The target was the copper resistance protein CopC from a Chthoniobacterales bacterium, or possibly one domain of it.

Target sequence: MSHLSALAAALTLLALQTSALAHSTLDRSEPKDGAILKELPNEIRIWFTEPIKVGLSTVEARNEAGHQIDRQDLRADKKEPVLVSLSLLPNLGVGTYRVSWTAVAQDMHVSKGSYSFRITP

Starting nanobody, numbered sequentially along the chain: DVQLVESGGGLVQPGGSLRLSCAASGRAFSNYPMGWFRQAPGKEREFVVAISWNGSTSDAVSLEGRFTISRDNAKNTVYLQINSLRPEDTAVYYCASFGPTNTITSDGRIIPQYWGQGTLVTVSS

The predicted pose of the binder on its target:
């Protein structure tokens, strides 16, 4: 009785986890949303909730004037499938920077989002 | 105007390899993501692999890395290398371009803007 009950509960939990349609969304980033920095970052790192298709996804960083300040080299980490990186141009000035992303999950679902960080004197 | 033309399909034995080519017009190729999809008899068309304009690739996890996409921007050509072919890989293979504007279905999935006519790959013993 207890073995069958425990097995049924485990199968139920597994089914709930596997049946959810997953969009891959922002889990965390470096710099984080709202970060205030004095040192210029040389790249953006984003951990998504699930791996994304970098061949179909975009991540862009723009300054306050709307100019793109990344190197357009979005890449997935070989050891952490949920981690992507994007290099930044070296001469970032003081100001607010906006990171915008469009993530394509493994099942082709699309999600979008943005966040910002600031560089201060 | 916009053309994608696949070639290289045919009959192959299980365990074999095959290389497909896709010649694209500049409007379909440009700086857009390119991809391969396939449709087996009685099934819906499914994603196989994609490549960004700068060479980043993504494949369907279920295909276990047996499918490799590449692009030659000087020739406006996309390739699909298929290794360790299995009978379940039998399908019409379509080259696709995602274009400047992604088409998104009502349930939130991305699909290509432009499609080729397809090339048949048959895997039989």
């Amino acid at each position: 009785m207890s073995h069958l009950s425990a097995l049924a509960a485990a199968l139920t939990l597994l089914a709930l986890q596997t049946s959810a349609l997953a969009h891959s969304t922002l889990d965390r980033s470096e710099p984080k949303d709202g970060a205030i920095l004095k040192e210029l970052p040389n790249e953006i790192r984003i951990w998504f909730t699930e791996p994304i298709k970098v061949g179909l996804s975009t991540v862009e960083a723009r300054n306050e004037a709307g100019h793109q300040i990344d190197r357009q080299d979005l890449r997935a980490d070989k050891k952490e499938p949920v981690l992507v990186s994007l290099s930044l141009l070296p001469n970032l000035g003081v100001g607010t920077y906006r990171v915008s992303w469009t993530a394509v999950a493994q099942d082709m679902h699309v999600s979008k989002g943005s966040y910002s960080f600031r560089i201060t004197p | 105007d916009v053309q994608l033309v696949e070639s290289g399909g045919g009959l192959v034995q299980p365990g074999g390899s095959l290389r497909l080519s896709c010649a694209a017009s500049g409007r379909a190729f440009s700086n857009y993501p390119m991809g391969w999809f396939r449709q087996a008899p009685g099934k819906e068309r499914e994603f196989v692999v994609a490549i960004s304009w700068n060479g980043s690739t993504s494949d369907a996890v279920s295909l276990e890395g047996r499918f490799t996409i590449s692009r030659d921007n000087a020739k406006n050509t996309v390739y699909l290398q298929i290794n360790s072919l299995r009978p379940e890989d039998t399908a019409v293979y379509y080259c696709a371009s995602f274009g400047p504007t992604n088409t998104i279905t009502s349930d939130g999935r991305i699909i290509p803007q432009y499609w080729g006519q397809g090339t048949l790959v048959t895997v039989s013993s």

All structures and binding outcomes here were computed, and none was measured.

## R109->F

Against the running best, at this point the starting nanobody, R109->F likely tied on binding. The binder's R109, in CDR3, lay against target M108 and H109. Phenylalanine kept those contacts and also reached target D107. The tie suggested that arginine contributed through its bulk more than its charge. R109 stayed.

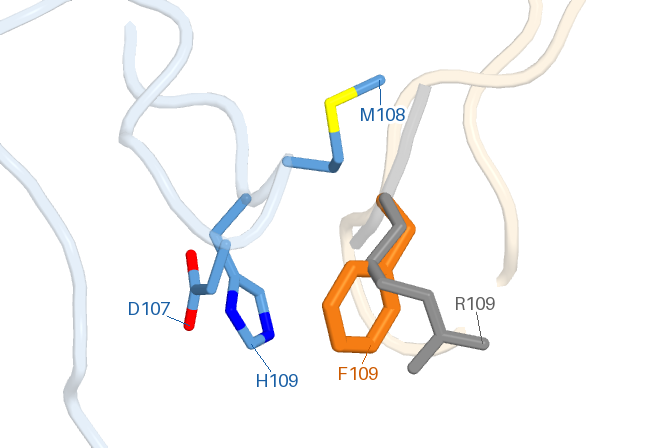
R109->F beside target D107, M108 and H109, with the old side chain in gray, the new one in orange and target residues in blue. The close-ups each come from a single predicted structure, whose polar contacts are dashed; the description keeps to bonds found in a majority of the models.

## R109->G

The R109->G variant, set against the running best, was predicted to be a much weaker binder. With no side chain left to cover target M108 and H109, it could not be placed reliably on the target. Glycine may also have made CDR3 too flexible.

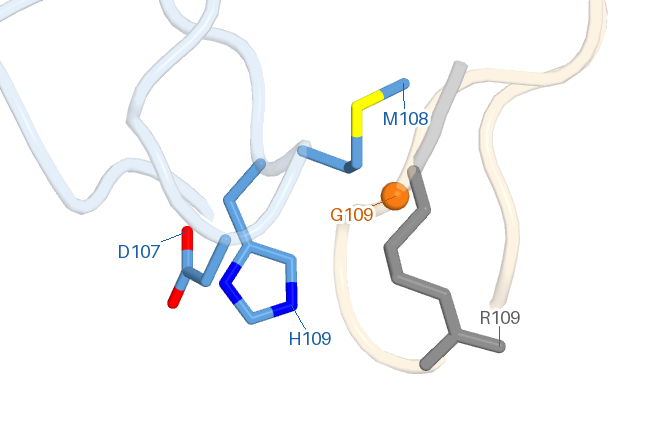
R109->G near target D107, M108 and H109.

## R109->H

Under R109->H, predicted affinity held roughly steady. The binder's new histidine rested against target M108 and H109 as arginine had. Like phenylalanine, it offered a flat ring, apparently enough surface for this patch. With no clear gain, arginine was kept.

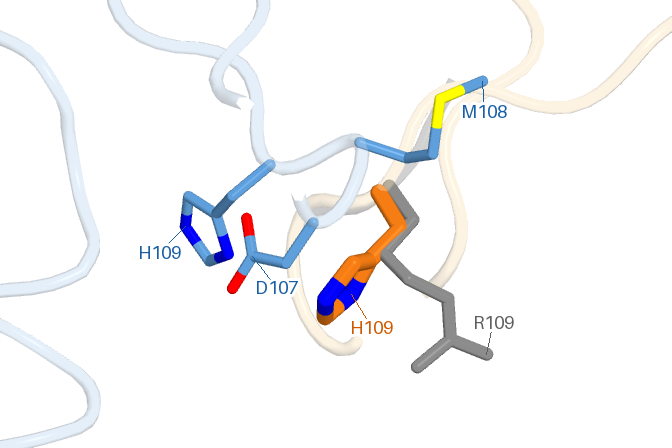
R109->H near target D107, M108 and H109.

## S56->D

Against the running best, S56->D likely lost on binding. The binder's S56, in CDR2, had hydrogen-bonded to the backbone of target L74, whereas the aspartate variant gave no dependable model of the complex. Serine's small hydroxyl can donate or accept a hydrogen bond. A carboxylate normally only accepts and is costly to strip of water, which may have made it a poor substitute.

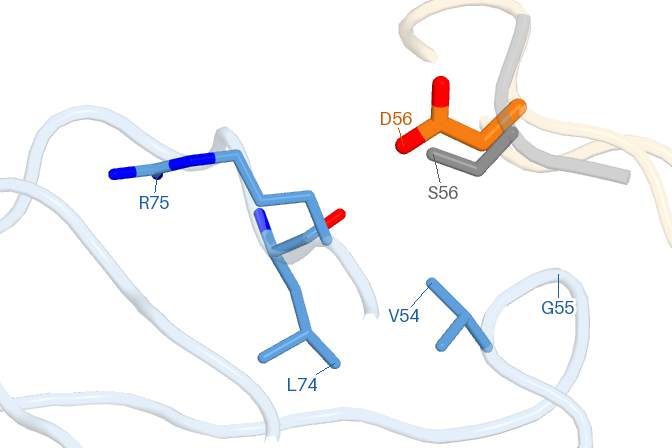
S56->D near target V54, G55, L74 and R75.

## F98->L

The F98->L variant was modelled as a weaker binder than the running best. In CDR3, leucine still touched target L56, as the binder's F98 had, but the pose shifted. Binder F47 gained contact with target L56, and binder N54 met target D73 while losing its hydrogen bond to the target Q72 backbone. Binder S52 left target G55, and binder I110 lost its backbone bond to target M108. The aromatic ring seemed to help seat the whole interface.

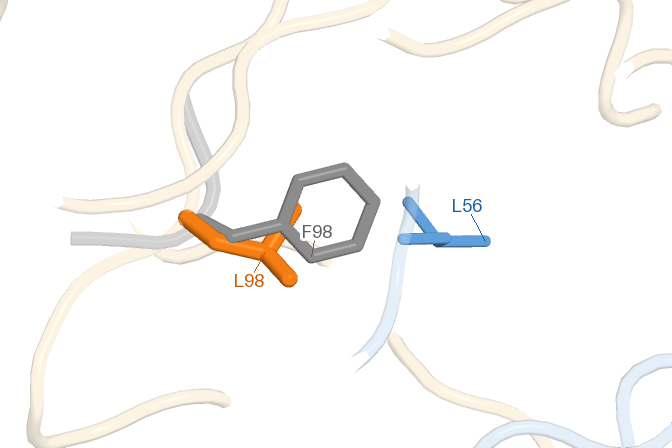
F98->L near target L56, with the old binder laid onto the new pose.

## I110->L

Under I110->L, predicted affinity went up. The binder's I110, in CDR3, had nestled against target V104, M108 and V110. Leucine kept the V104 contact and the backbone hydrogen bond to M108, but traded side-chain contact with M108 and V110 for target L56. Leucine branches farther from the backbone than isoleucine, which probably let it bridge L56 and V104. This variant became the running best.

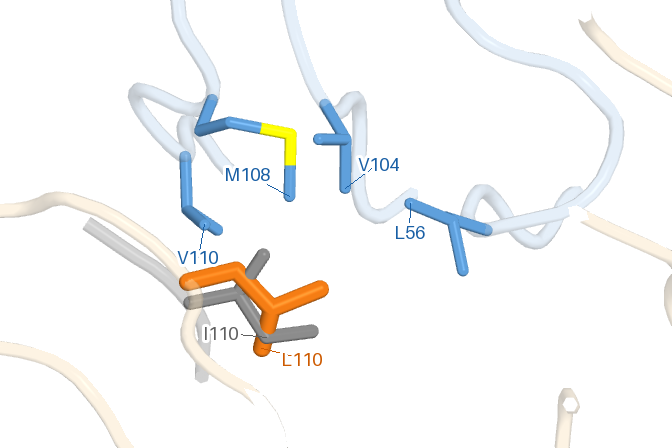
I110->L among target L56, V104, M108 and V110.

## F98->G

Against the running best, F98->G likely lost heavily on binding. With L110 in place, the binder's F98 touched both target L56 and M108. Glycine removed the ring, and no trustworthy bound arrangement emerged. The substitution plausibly left a hollow beside these hydrophobic target residues.

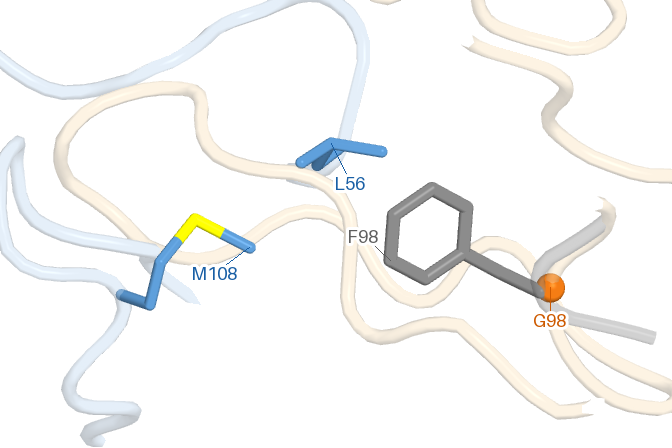
F98->G near target L56 and M108, with the variant laid onto the earlier design's pose.

## F98->I

The F98->I variant, set against the running best, was expected to bind far more weakly. Isoleucine held on to target L56 but not M108, and binder S52 lost its backbone hydrogen bond with target G55. New contacts formed between binder F47 and target L56, the binder D59 backbone and target K53, and binder L110 and target V110, but did not compensate. As with leucine, hydrophobicity without the ring's size and shape appeared insufficient.

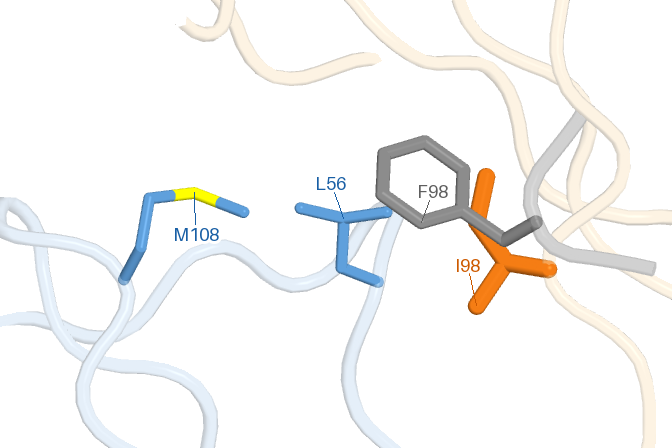
F98->I near target L56 and M108.

## S58->M

Under S58->M, computed affinity went down. The binder's S58, in CDR2, sat against target K53 and hydrogen-bonded to the backbone of target V54 and G55. Methionine touched target K53, G55 and L56 but could not replace those bonds. Binder A50 also parted from target L56, and binder S52 from target G55. Although the binder D59 backbone bonded to target K53 and binder L110 reached target M108 and V110, the longer side chain probably pushed CDR2 out of its close fit.

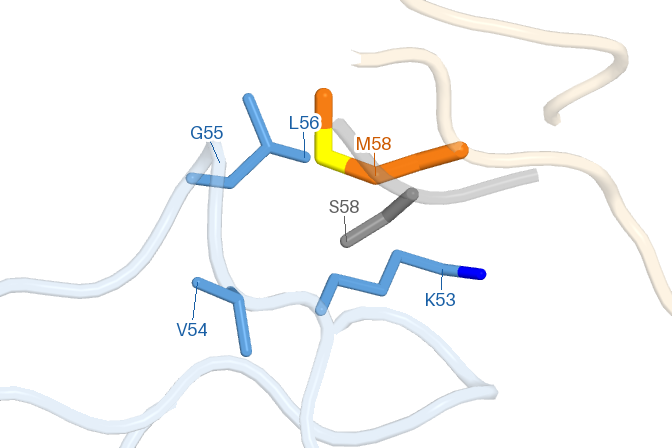
S58->M beside target K53, V54, G55 and L56.

## T57->A

Against the running best, T57->A likely tied on binding. The binder's T57 only grazed target V54 and G55, and alanine did the same. Although it lay between two hydrogen-bonding serines in CDR2, its own side chain seemed to contribute little. Threonine was retained.

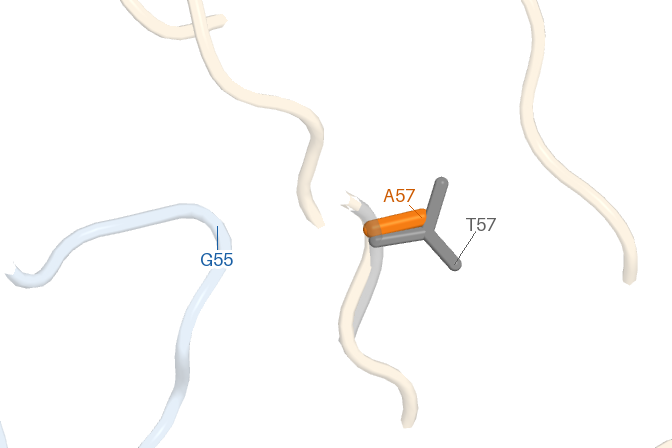
T57->A near target G55.

## F98->S

The F98->S variant was predicted to be a far weaker binder than the running best. A small polar side chain replaced the binder's ring against target L56 and M108, and the complex could not be modelled with confidence. Together with the other substitutions here, this pointed to a need for a large, flat hydrophobic group.

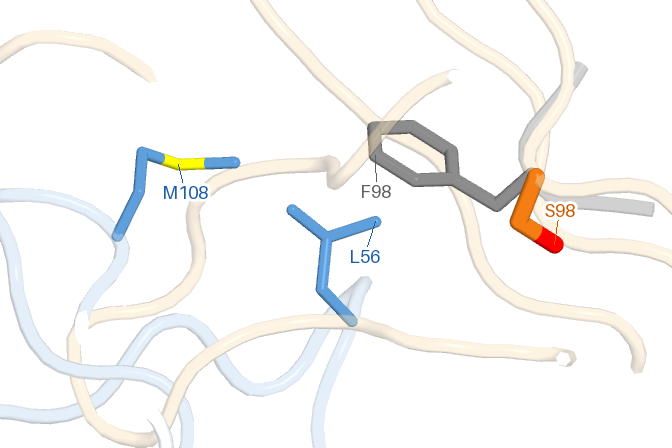
F98->S near target L56 and M108, with the variant laid onto the earlier design's pose.

## L110->Y

Under L110->Y, predicted affinity fell. The binder's tyrosine preserved the contact with target L56 and the backbone bond to target M108, but touched target V110 in place of V104. Both isoleucine and leucine had reached V104, so the rigid ring was perhaps too bulky to settle against it.

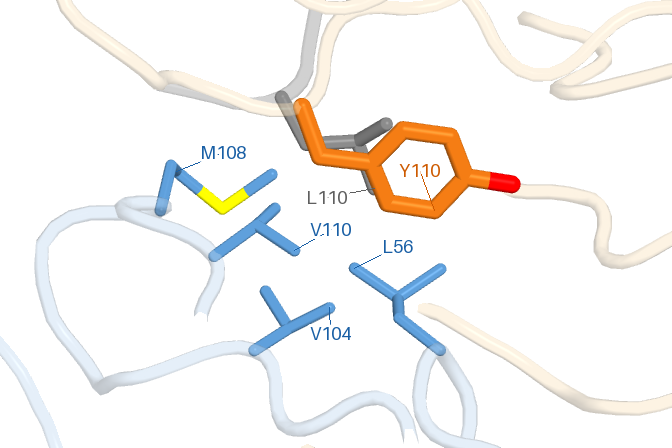
L110->Y among target L56, V104, M108 and V110.

## R109->S

Against the running best, R109->S likely lost on binding. The binder's serine formed a hydrogen bond to target H109 but gave up arginine's broader contact with target M108 and H109. Arginine, phenylalanine and histidine had performed alike, while serine and glycine fell behind, so covering this surface apparently mattered more than adding a polar bond.

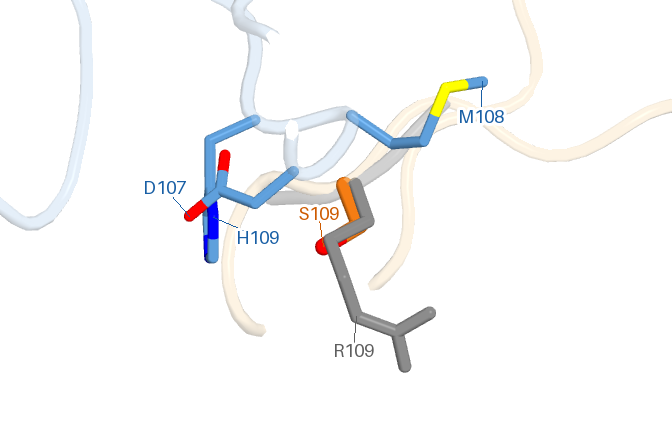
R109->S near target D107, M108 and H109.

## N54->G

The N54->G variant, set against the running best, was predicted to be a stronger binder. The binder's N54, in CDR2, had hydrogen-bonded to the backbone of target Q72, which glycine merely brushed. The contacts did not explain the gain, though glycine's tolerance of unusual backbone angles may have eased the loop's turn. G54 joined L110 in the running best.

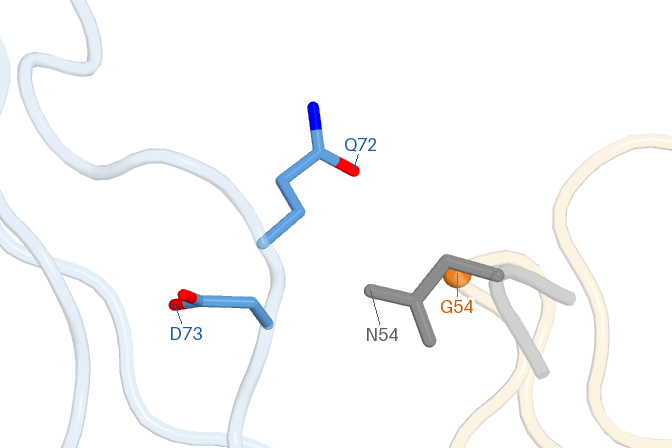
N54->G near target Q72 and D73.

## Y32->N

Under Y32->N, modelled affinity went up. Neither tyrosine nor asparagine at this CDR1 position of the binder made lasting contact with the target. The contacts therefore offered no explanation, and any effect on neighboring loops remained conjecture. N32 was carried forward.

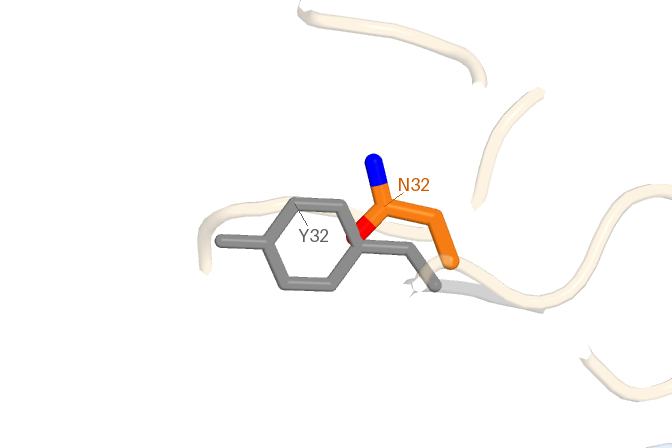
Y32->N, with no target residue close enough to be drawn.

## N31->R

Against the running best, N31->R likely tied on binding. The binder's N31, also in CDR1, had no consistent partner on the target, and the longer, positively charged arginine found none either. N31 stayed.

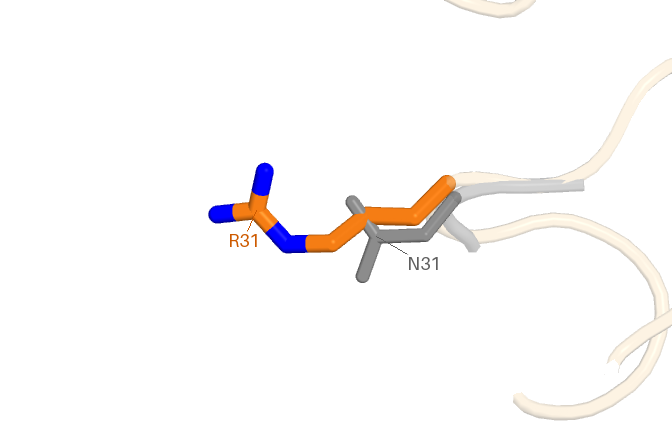
N31->R, with no target residue near enough to be drawn.

## S56->R

The S56->R variant was expected to be a weaker binder than the running best. By now the binder's S56 touched target V54 as well as hydrogen-bonding to the target L74 backbone. Arginine leaned against L74 but lost both original interactions, and a new contact between binder P33 and target L56 did not make up for them. Since aspartate had also lost, the site seemed to prefer a small hydroxyl to either charge. Serine was kept.

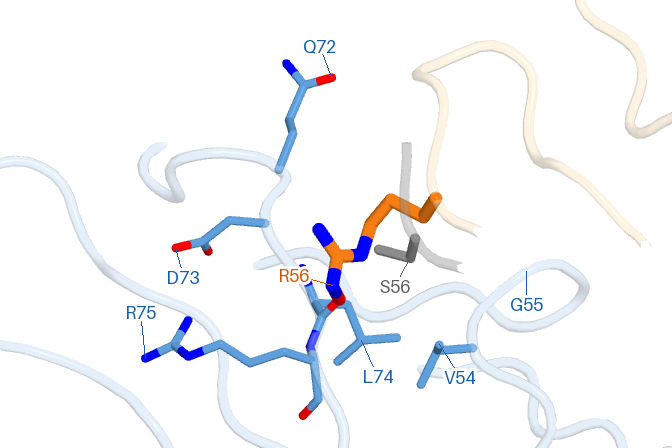
S56->R among target V54, G55, Q72, D73, L74 and R75.

## The final design

The best design overall was Y32->N/N54->G/I110->L. It was predicted to bind far better than the starting nanobody, and its interface was modelled with confidence.

Final sequence: DVQLVESGGGLVQPGGSLRLSCAASGRAFSNNPMGWFRQAPGKEREFVVAISWGGSTSDAVSLEGRFTISRDNAKNTVYLQINSLRPEDTAVYYCASFGPTNTITSDGRLIPQYWGQGTLVTVSS

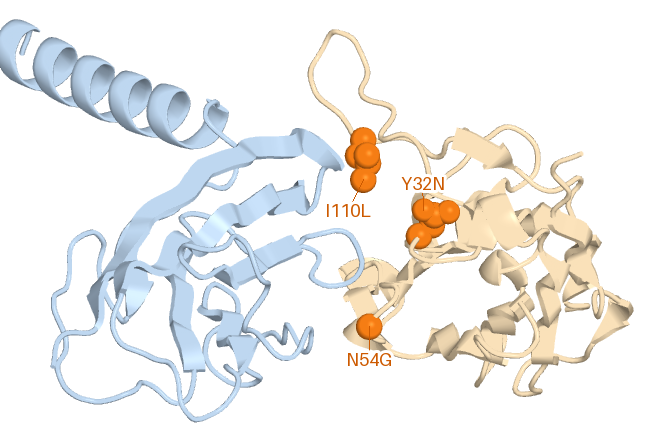
The whole final complex, with the target in pale blue, the binder in pale orange and the side chains that differ from the start as orange spheres.

## What the predictions favored

The predictions favored a hydrophobic center around target L56, V104 and M108. Binder position 98 needed phenylalanine, which outperformed every smaller residue tried. Position 110 did best with leucine spanning target L56 and V104, ahead of isoleucine or tyrosine. Position 109 needed enough bulk to cover target M108 and H109, supplied about equally by arginine, phenylalanine or histidine.

Around that center, the models favored hydrogen bonds involving backbone atoms. The main chain of binder D107, G108 and L110 bonded to target H109, V110 and M108, respectively. In CDR2, binder S52 paired with target G55, while the small hydroxyls of binder S56 and S58 suited the backbone of target L74, V54 and G55. Binder F47, A50 and I104, never varied, touched target K53, L56 and V110, respectively.

At the binder's margins, glycine at 54 and asparagine at 32 were favored for reasons the contacts left open, while the substitutions at 31 and 57 made little difference. The predictions argued against shrinking binder residue 98, putting glycine or serine at 109 or tyrosine at 110, and replacing the serines at 56 and 58 with charged or long side chains.